# A helical minibinder against ATP synthase subunit delta

A tryptophan marks one end of the binding site on ATP synthase subunit delta from Chloroflexota. Beside it, helices display leucine, isoleucine and alanine side chains, bordered by charged residues. The starting binder was a 63-residue miniprotein that faced this surface with its first two helices.

Target sequence, possibly one domain of the protein: MTIRLAARRYARAIFEIALERNELDKWQADLASLAGLKKDEAVLSWLANPRADGGLKTQYLEQLGLGPLGQNLAHLLLGKGRLGMADEIDDEYQRLVARHQGLETAEVTTAVPLSDVEKENLAKRLGTVTGKKVVLKTAVDTQIIGGITARINDQLLDGSTRRRLLDLKKAISGGR

Starting binder: QRENFELLLALARVLGRFIKRRLRETGRPDPEDVDIFAYLARELRRSPEGRREFDDLLREFGI

Folding the sequences together gives this model.
Amino acid sequence: MTIRLAARRYARAIFEIALERNELDKWQADLASLAGLKKDEAVLSWLANPRADGGLKTQYLEQLGLGPLGQNLAHLLLGKGRLGMADEIDDEYQRLVARHQGLETAEVTTAVPLSDVEKENLAKRLGTVTGKKVVLKTAVDTQIIGGITARINDQLLDGSTRRRLLDLKKAISGGR
Amino acid sequence: QRENFELLLALARVLGRFIKRRLRETGRPDPEDVDIFAYLARELRRSPEGRREFDDLLREFGI
């Protein structure tokens, strides 16, 4: 079982709970807090240690400011040894919320940071291809060849849209 | 205690829908969905209250 597939199941379940309870924003904040745990590997290692005091683990998790269901999620992931996947759960949850709002997320990696104008133009052109408003998730990797790569989930990469994606890539990078 | 049942039941309900949908479409469940569902079932059945709630959920899905 891949960690990405498991994270997508948790995120799907959480998203449906959040919709039923009209708590999309509350869950977003809680998942962001849990995803932030990866920034402190010593804390993650301590939480994963079965010999560490469970009462102190509980007190630590309670200090994250999570809501009641967010606390329950934290303890569930702790019990399964899956707190380390919290950032992947958060990523997939954000994607589901965006799609629910009529948005598509495009993961774009560039050799240099995109300007605000370039981001706006790329999002607009991807919106034409998808028929939805697009939100960019950008990253910079100075080692990529060609200056840009784009990863578009779902139907954006079918054969009928391939040429349009190449045209968008050229437009963003200055066509060359 | 009750907060634990609430989340576990909600997750189990969502996973039950995925399992039922996949069975209807392909005749076989996704093994990952079954694994997580089995874990939730075990946790819910630790108490008589959780067991009753989980049994009610199974009846809801016709599984």

Binding was never measured; all structures and outcomes here are computed predictions. Each variant was compared with the parent sequence, meaning the best design up to that point, and all mutations were in the binder.

## The N-terminal loop and the paired helices

The variant E3T/V14M/Y39W ranked worse than the starting design. Binder Glu3 had made a backbone hydrogen bond to target Asn72, Val14 had rested on target Ala13 and Glu16, and Tyr39 on target Leu76 and Lys80. The variant could not be placed reliably, so the fate of these contacts was unknown.

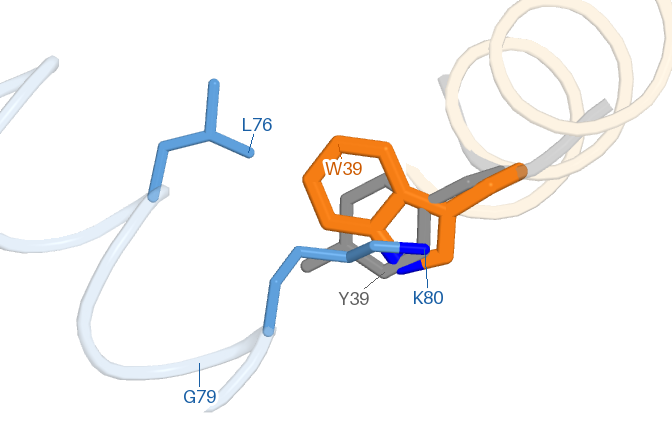
Y39W overlaid on the parent pose near target Leu76 and Lys80, with the old side chain gray, the new one orange and target residues blue. Only one of the repeated predictions is pictured each time, with dashes for its possible hydrogen bonds; only those that persist from model to model count as bonds in the text.

L11F/I36V/Y39F also ranked worse. Binder Leu11 had sat against target Ala13 and Ile17, where a rigid ring may have been too bulky. However, Ile36 was also shortened and Tyr39 lost its hydroxyl, and no dependable model emerged to separate the effects.

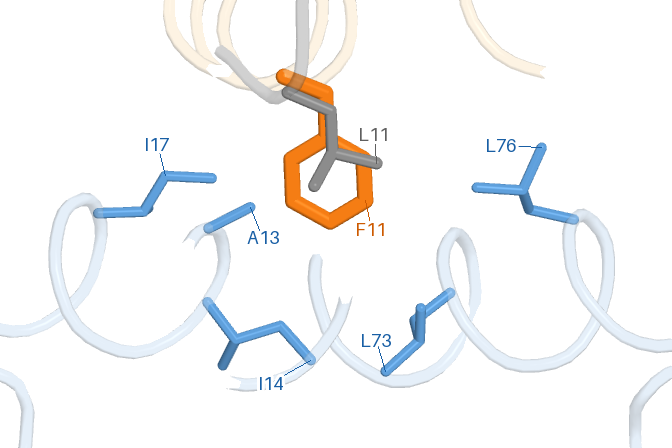
L11F among target Ala13, Ile14, Ile17, Leu73 and Leu76.

With E3R/F18M/E32K, the design again ranked worse, and its placement was uncertain. Binder Phe18 had lain against target Arg12, and Glu32 against target Met1. A lysine near the target's arginine-rich first helix might have been repelled, though it was never tested alone.

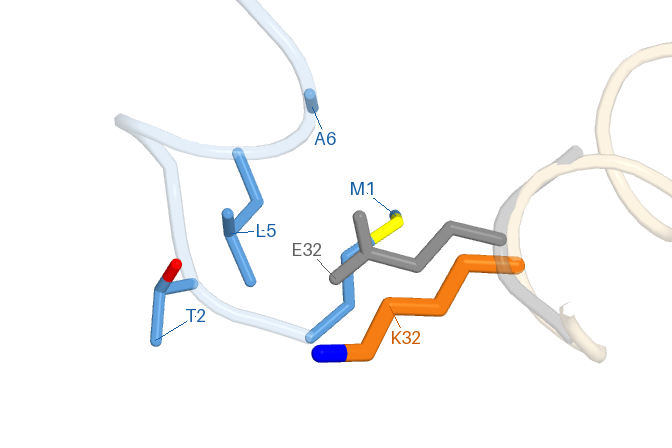
E32K overlaid on the parent pose beside target Met1, Leu5 and Ala6.

E6A/L7K/L8I ranked worse as well. It removed binder Glu6, the salt-bridge partner of target Arg21, and reshaped Leu8, which had touched target Leu76. It also put a charge where Leu7 had nestled among target Trp27, Asn72 and Leu73, one plausible reason why no convincing complex resulted.

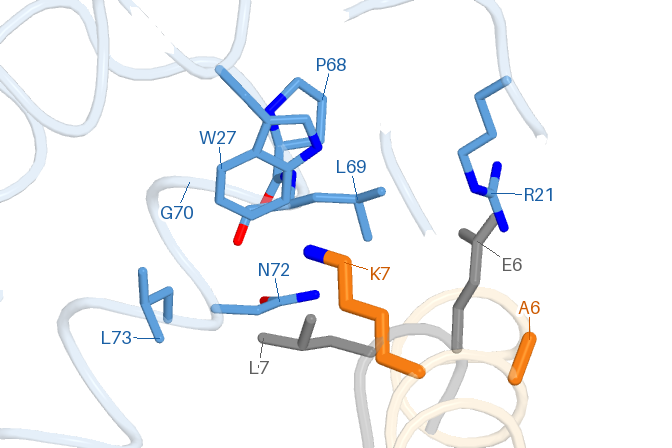
L7K and E6A overlaid on the parent pose near target Arg21, Trp27, Leu69 and Leu73.

E3L/Y39Q/L40Y ranked below the parent sequence, which was still the starting design. Binder Tyr39 and Leu40 had both leaned on target Leu76. More polar replacements may have suited that leucine less well, but the model was too uncertain to tell.

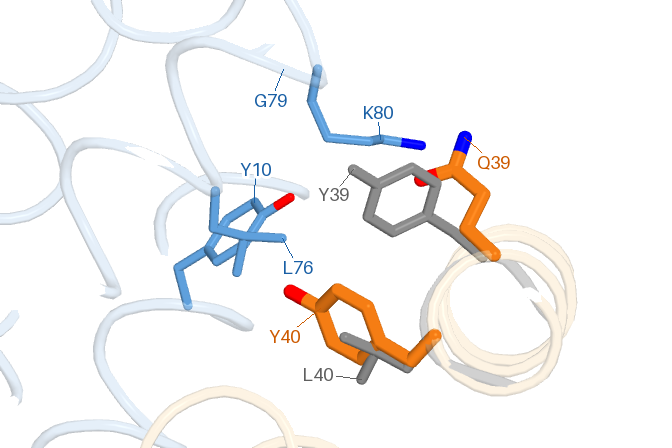
Y39Q and L40Y overlaid on the parent pose near target Tyr10, Leu76 and Lys80.

E3A alone ranked far better and became the parent sequence. The backbone hydrogen bond to target Asn72 gave way to a glancing contact, and the binder shifted on the target. The contacts did not explain the gain. Perhaps a small residue let the loop settle differently; threonine, arginine and leucine had been tried here only alongside other mutations.

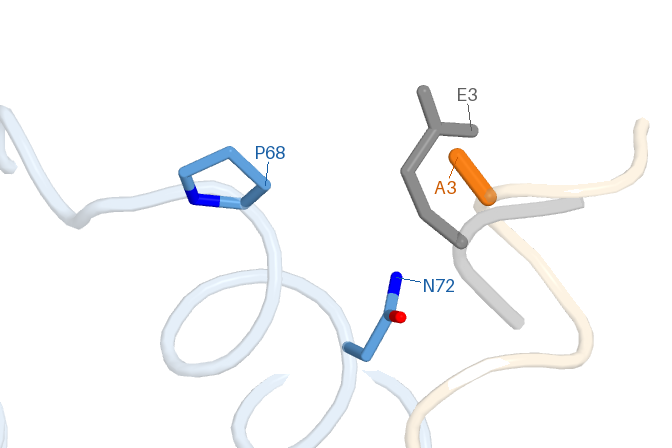
E3A beside target Pro68 and Asn72.

## The chain ends and the first helix

I63L left the ranking about the same and was not kept. Neither side chain at the binder's C-terminus made lasting contact with the target.

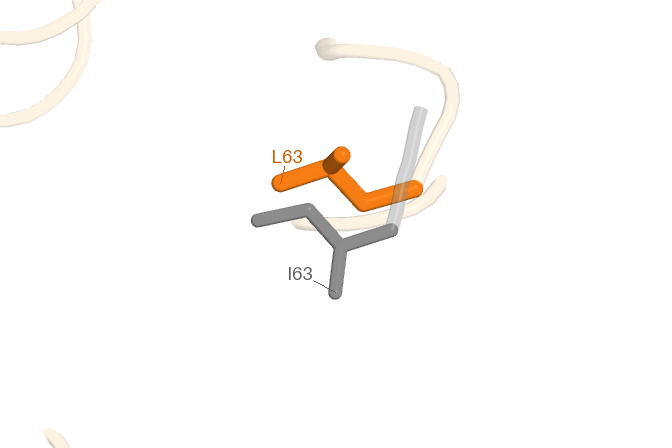
I63L, with no target residue near enough to draw.

N4L/L7S/D30Q ranked far worse and had no reliable placement. Binder Asn4 had only brushed target Asn72, so the other mutations were likelier causes. Serine removed most of the hydrocarbon facing target Trp27 and Leu73, while glutamine lacked the charge that had paired binder Asp30 with target Arg9.

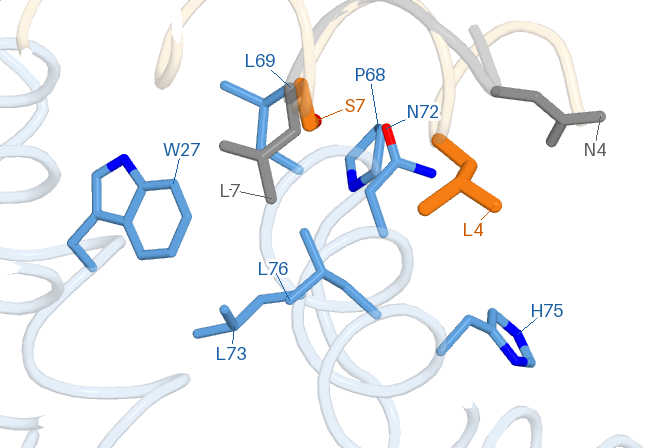
L7S and N4L overlaid on the parent pose near target Trp27, Asn72, Leu73 and His75.

The single mutation A10E was enough to rank far worse. The methyl group of binder Ala10 had fitted against target Ile17. Glutamate presumably brought too much bulk and charge to that spot, close to target Glu20, although no trustworthy structure confirmed this.

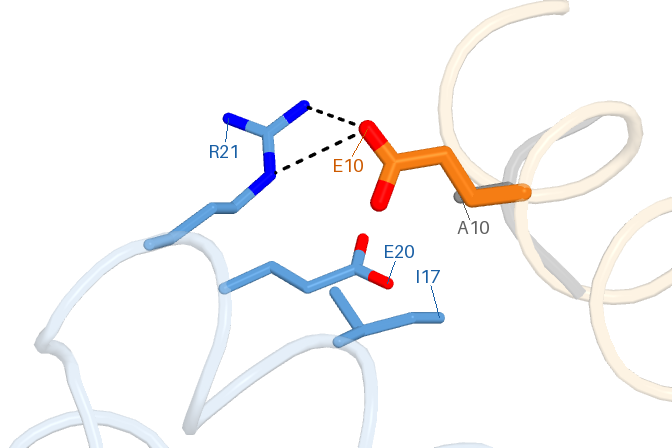
A10E facing target Ile17, Glu20 and Arg21.

## The target's first helix and the basic rim

L15F/D35E/Y39D ranked better, and all three mutations were carried forward. Whereas binder Leu15 had scarcely reached target Ala13, Phe15 lay against both Ala13 and Arg9. The longer Glu35 reached target Met1. Asp39 gave up the tyrosine's packing against target Leu76 and Lys80, and binder Glu43 formed a salt bridge with that lysine. Better coverage of the helix and more acid near a basic rim may have outweighed the loss of contacts from binder Leu11 to target Ala13 and binder Glu32 to target Leu5. No single mutation could be credited.

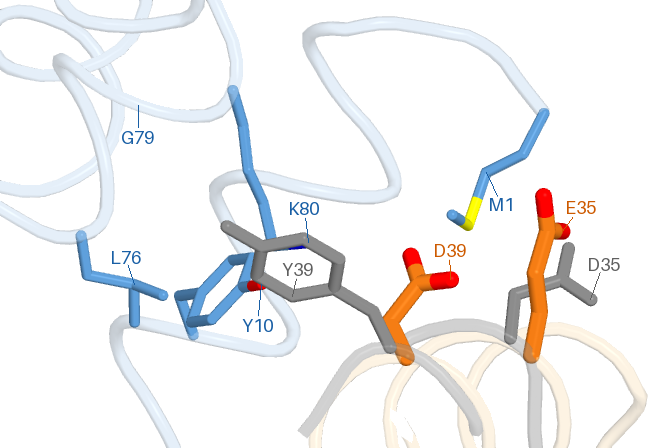
Y39D and D35E with target Met1, Tyr10, Leu76 and Lys80.

Against this new parent sequence, E6A/A10G/F18Y ranked worse. Binder Ala6 could not pair with target Arg21, and Gly10 hardly reached target Ile17. Tyr18 gained a hydrogen bond to target Glu16 but left target Arg12 and Ala13, and packing around target Arg9 thinned. The gains, which included a salt bridge from binder Arg17 to target Glu16, apparently did not compensate.

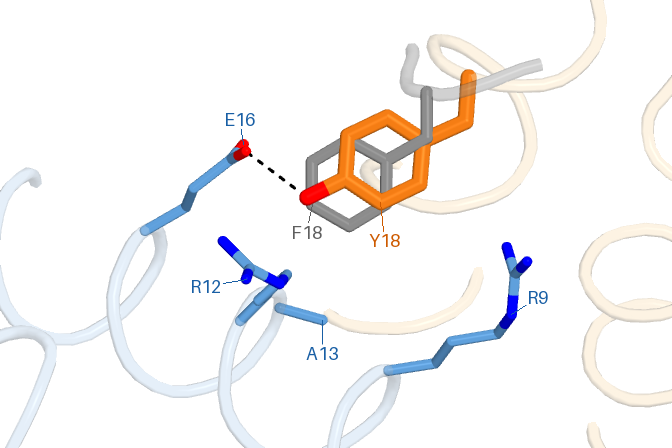
F18Y beside target Arg9, Arg12, Ala13 and Glu16.

N4T/V14K/F18E ranked far worse. Binder Thr4 gained a backbone hydrogen bond to target Asn72, and Lys14 bridged to target Glu16 and Glu20, although binder Arg17 lost its bridge to the latter. Glu18 made no steady contact where the ring had covered target Arg12, Ala13 and Glu16. Exposed ion pairs compete with water and were probably poor substitutes for aromatic packing.

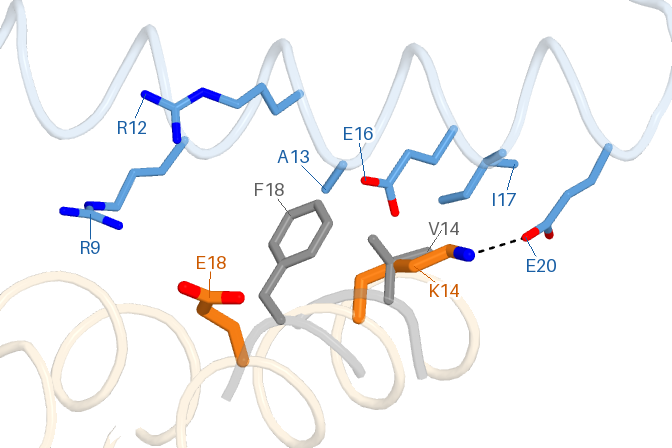
V14K and F18E along target Arg12, Ala13, Glu16 and Glu20.

## The hydrophobic floor and its edges

I36V ranked worse. Shorter by one carbon, the valine in the binder's second helix still touched target Met1 and Tyr10 but no longer Arg9, which also lost its packing with binder Asp30. The reach of isoleucine seemed to matter, despite contacts gained elsewhere.

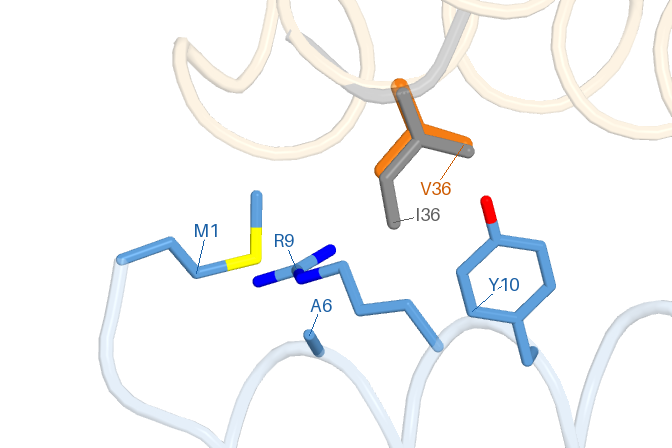
I36V among target Met1, Ala6, Arg9 and Tyr10.

On its own, L7K ranked far worse, and the binder could no longer be placed with confidence. Burying a charge against target Trp27 and Leu73 would be expected to carry a large desolvation cost. A need for hydrocarbon here also fitted both earlier variants that replaced binder Leu7.

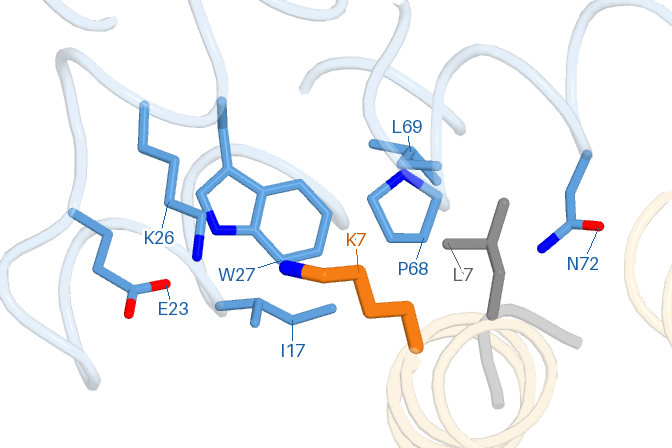
L7K near target Ile17, Trp27, Leu69 and Asn72.

F18M/I36V/D39W likewise ranked far worse, with no credible arrangement of the complex. It combined the unfavorable valine with loss of the ring over the target's first helix and added bulk near target Lys80. Any of these could have contributed.

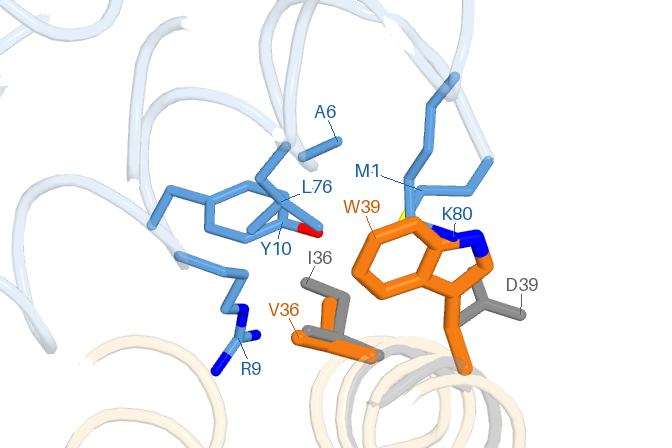
I36V and D39W overlaid on the parent pose near target Arg9, Tyr10, Leu76 and Lys80.

The ranking was essentially unchanged by N4R/A41G/F61N, so the parent sequence stayed. Binder Arg4 reached target His75 without evident benefit, while positions 41 and 61 had no persistent target contact before or after.

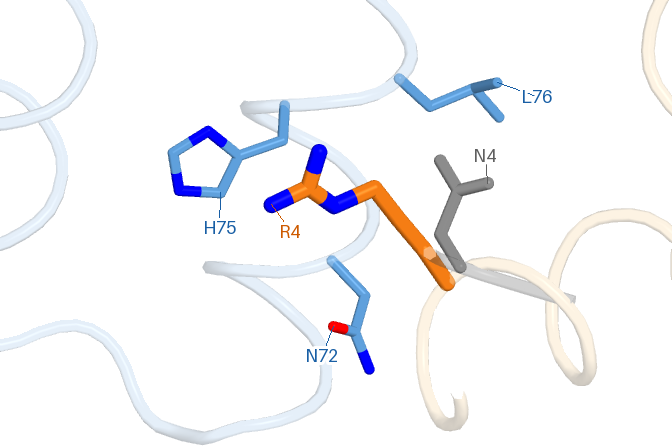
N4R beside target Asn72, His75 and Leu76.

D39W by itself ranked far worse. Tryptophan lay against target Leu76 and Lys80, whereas aspartate had only grazed the lysine. However, binder Leu8, Asp33 and Glu35 lost their packing on target Leu76, Arg9 and Met1, respectively. The large ring may have made its own contacts at the expense of the wider fit, and it also removed an acid from a basic neighborhood.

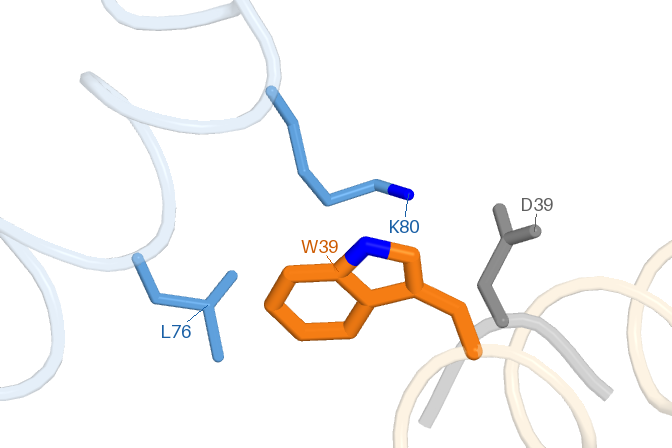
D39W beside target Leu76 and Lys80.

## Around target Asn72 and Arg9

N4R/L8P/E32V ranked better and became the parent sequence. Binder Arg4 and Pro8 only skimmed target Asn72, and the contact of Leu8 with target Leu76 disappeared. Val32 gave up a salt bridge to target Arg9 but still packed against it and Met1, adding target Leu5. Binder Asp30 also let go of that arginine, and Asp33 stopped packing on it. Meanwhile, binder Leu7 gained a backbone hydrogen bond to target Asn72, and Leu11 settled onto target Tyr10 and Ala13. Proline is often tolerated near the start of a helix, and closer nonpolar packing may explain the gain, though the individual contributions remained unresolved.

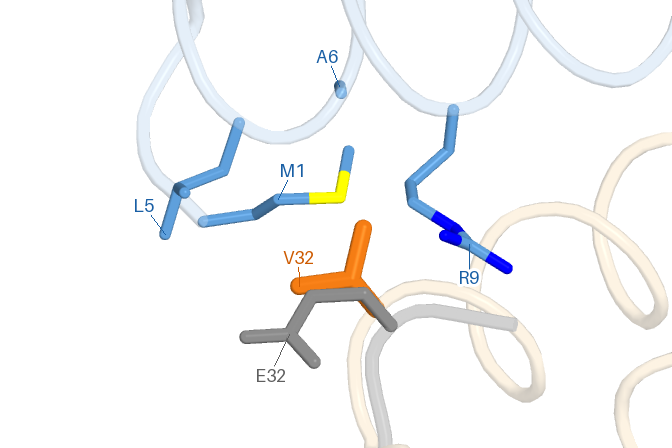
E32V among target Met1, Leu5, Ala6 and Arg9.

F18W/D56A/L58R ranked about level with the parent sequence and was not adopted. Binder Trp18 covered the same residues as phenylalanine and added a hydrogen bond to target Glu16. Binder Val14 lost contact with that glutamate, however, and Asp39 lost a salt bridge to target Arg82. Positions 56 and 58, in the binder's third helix, stayed out of the interface.

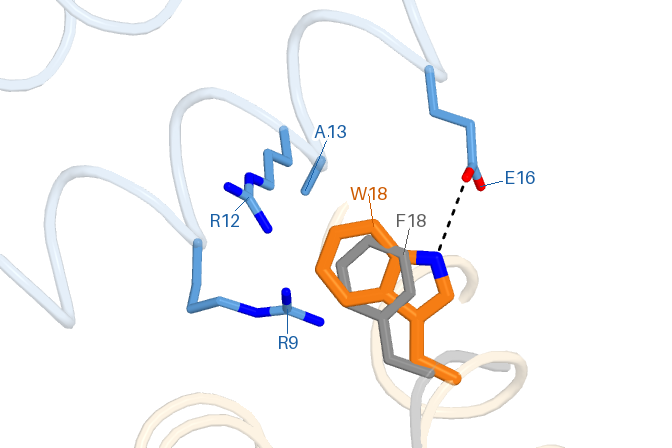
F18W beside target Arg9, Arg12, Ala13 and Glu16.

## The interface as a whole

The best design carried E3A/N4R/L8P/L15F/E32V/D35E/Y39D. It ranked far better than the starting design, and its interface was predicted with confidence.

Final binder: QRARFELPLALARVFGRFIKRRLRETGRPDPVDVEIFADLARELRRSPEGRREFDDLLREFGI

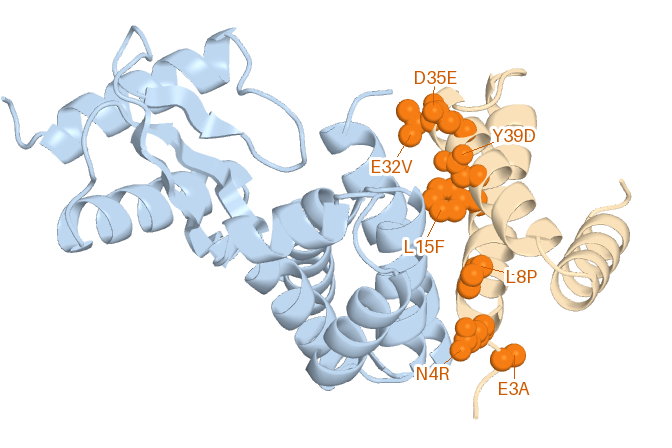
The final complex, with the target pale blue, the binder pale orange and side chains that differ from the start as orange spheres.

The predictions favored a nonpolar face on the binder's first helix, graded in size: Leu7 against target Trp27 and Leu73, a small Ala10 against target Ile17, and Leu11 and Val14 over target Ala13 and Ile17. Aromatic rings at binder positions 15 and 18 covered the target helix from Arg9 to Glu16. On the second helix, Val32, Ile36 and Leu40 extended the packing, with isoleucine preferred to valine at 36. In the N-terminal loop, alanine was strongly preferred to glutamate at 3.

Around this core, the favored model paired binder Glu6 with target Arg21, Arg17 with target Glu16 and Glu20, Asp33 with target Arg9, and Asp39 with target Arg82. The clearest things to avoid were lysine at binder position 7, glutamate at 10 and tryptophan at 39. Combined mutations also argued, less directly, against giving up the ring at 18, even when new salt bridges formed nearby.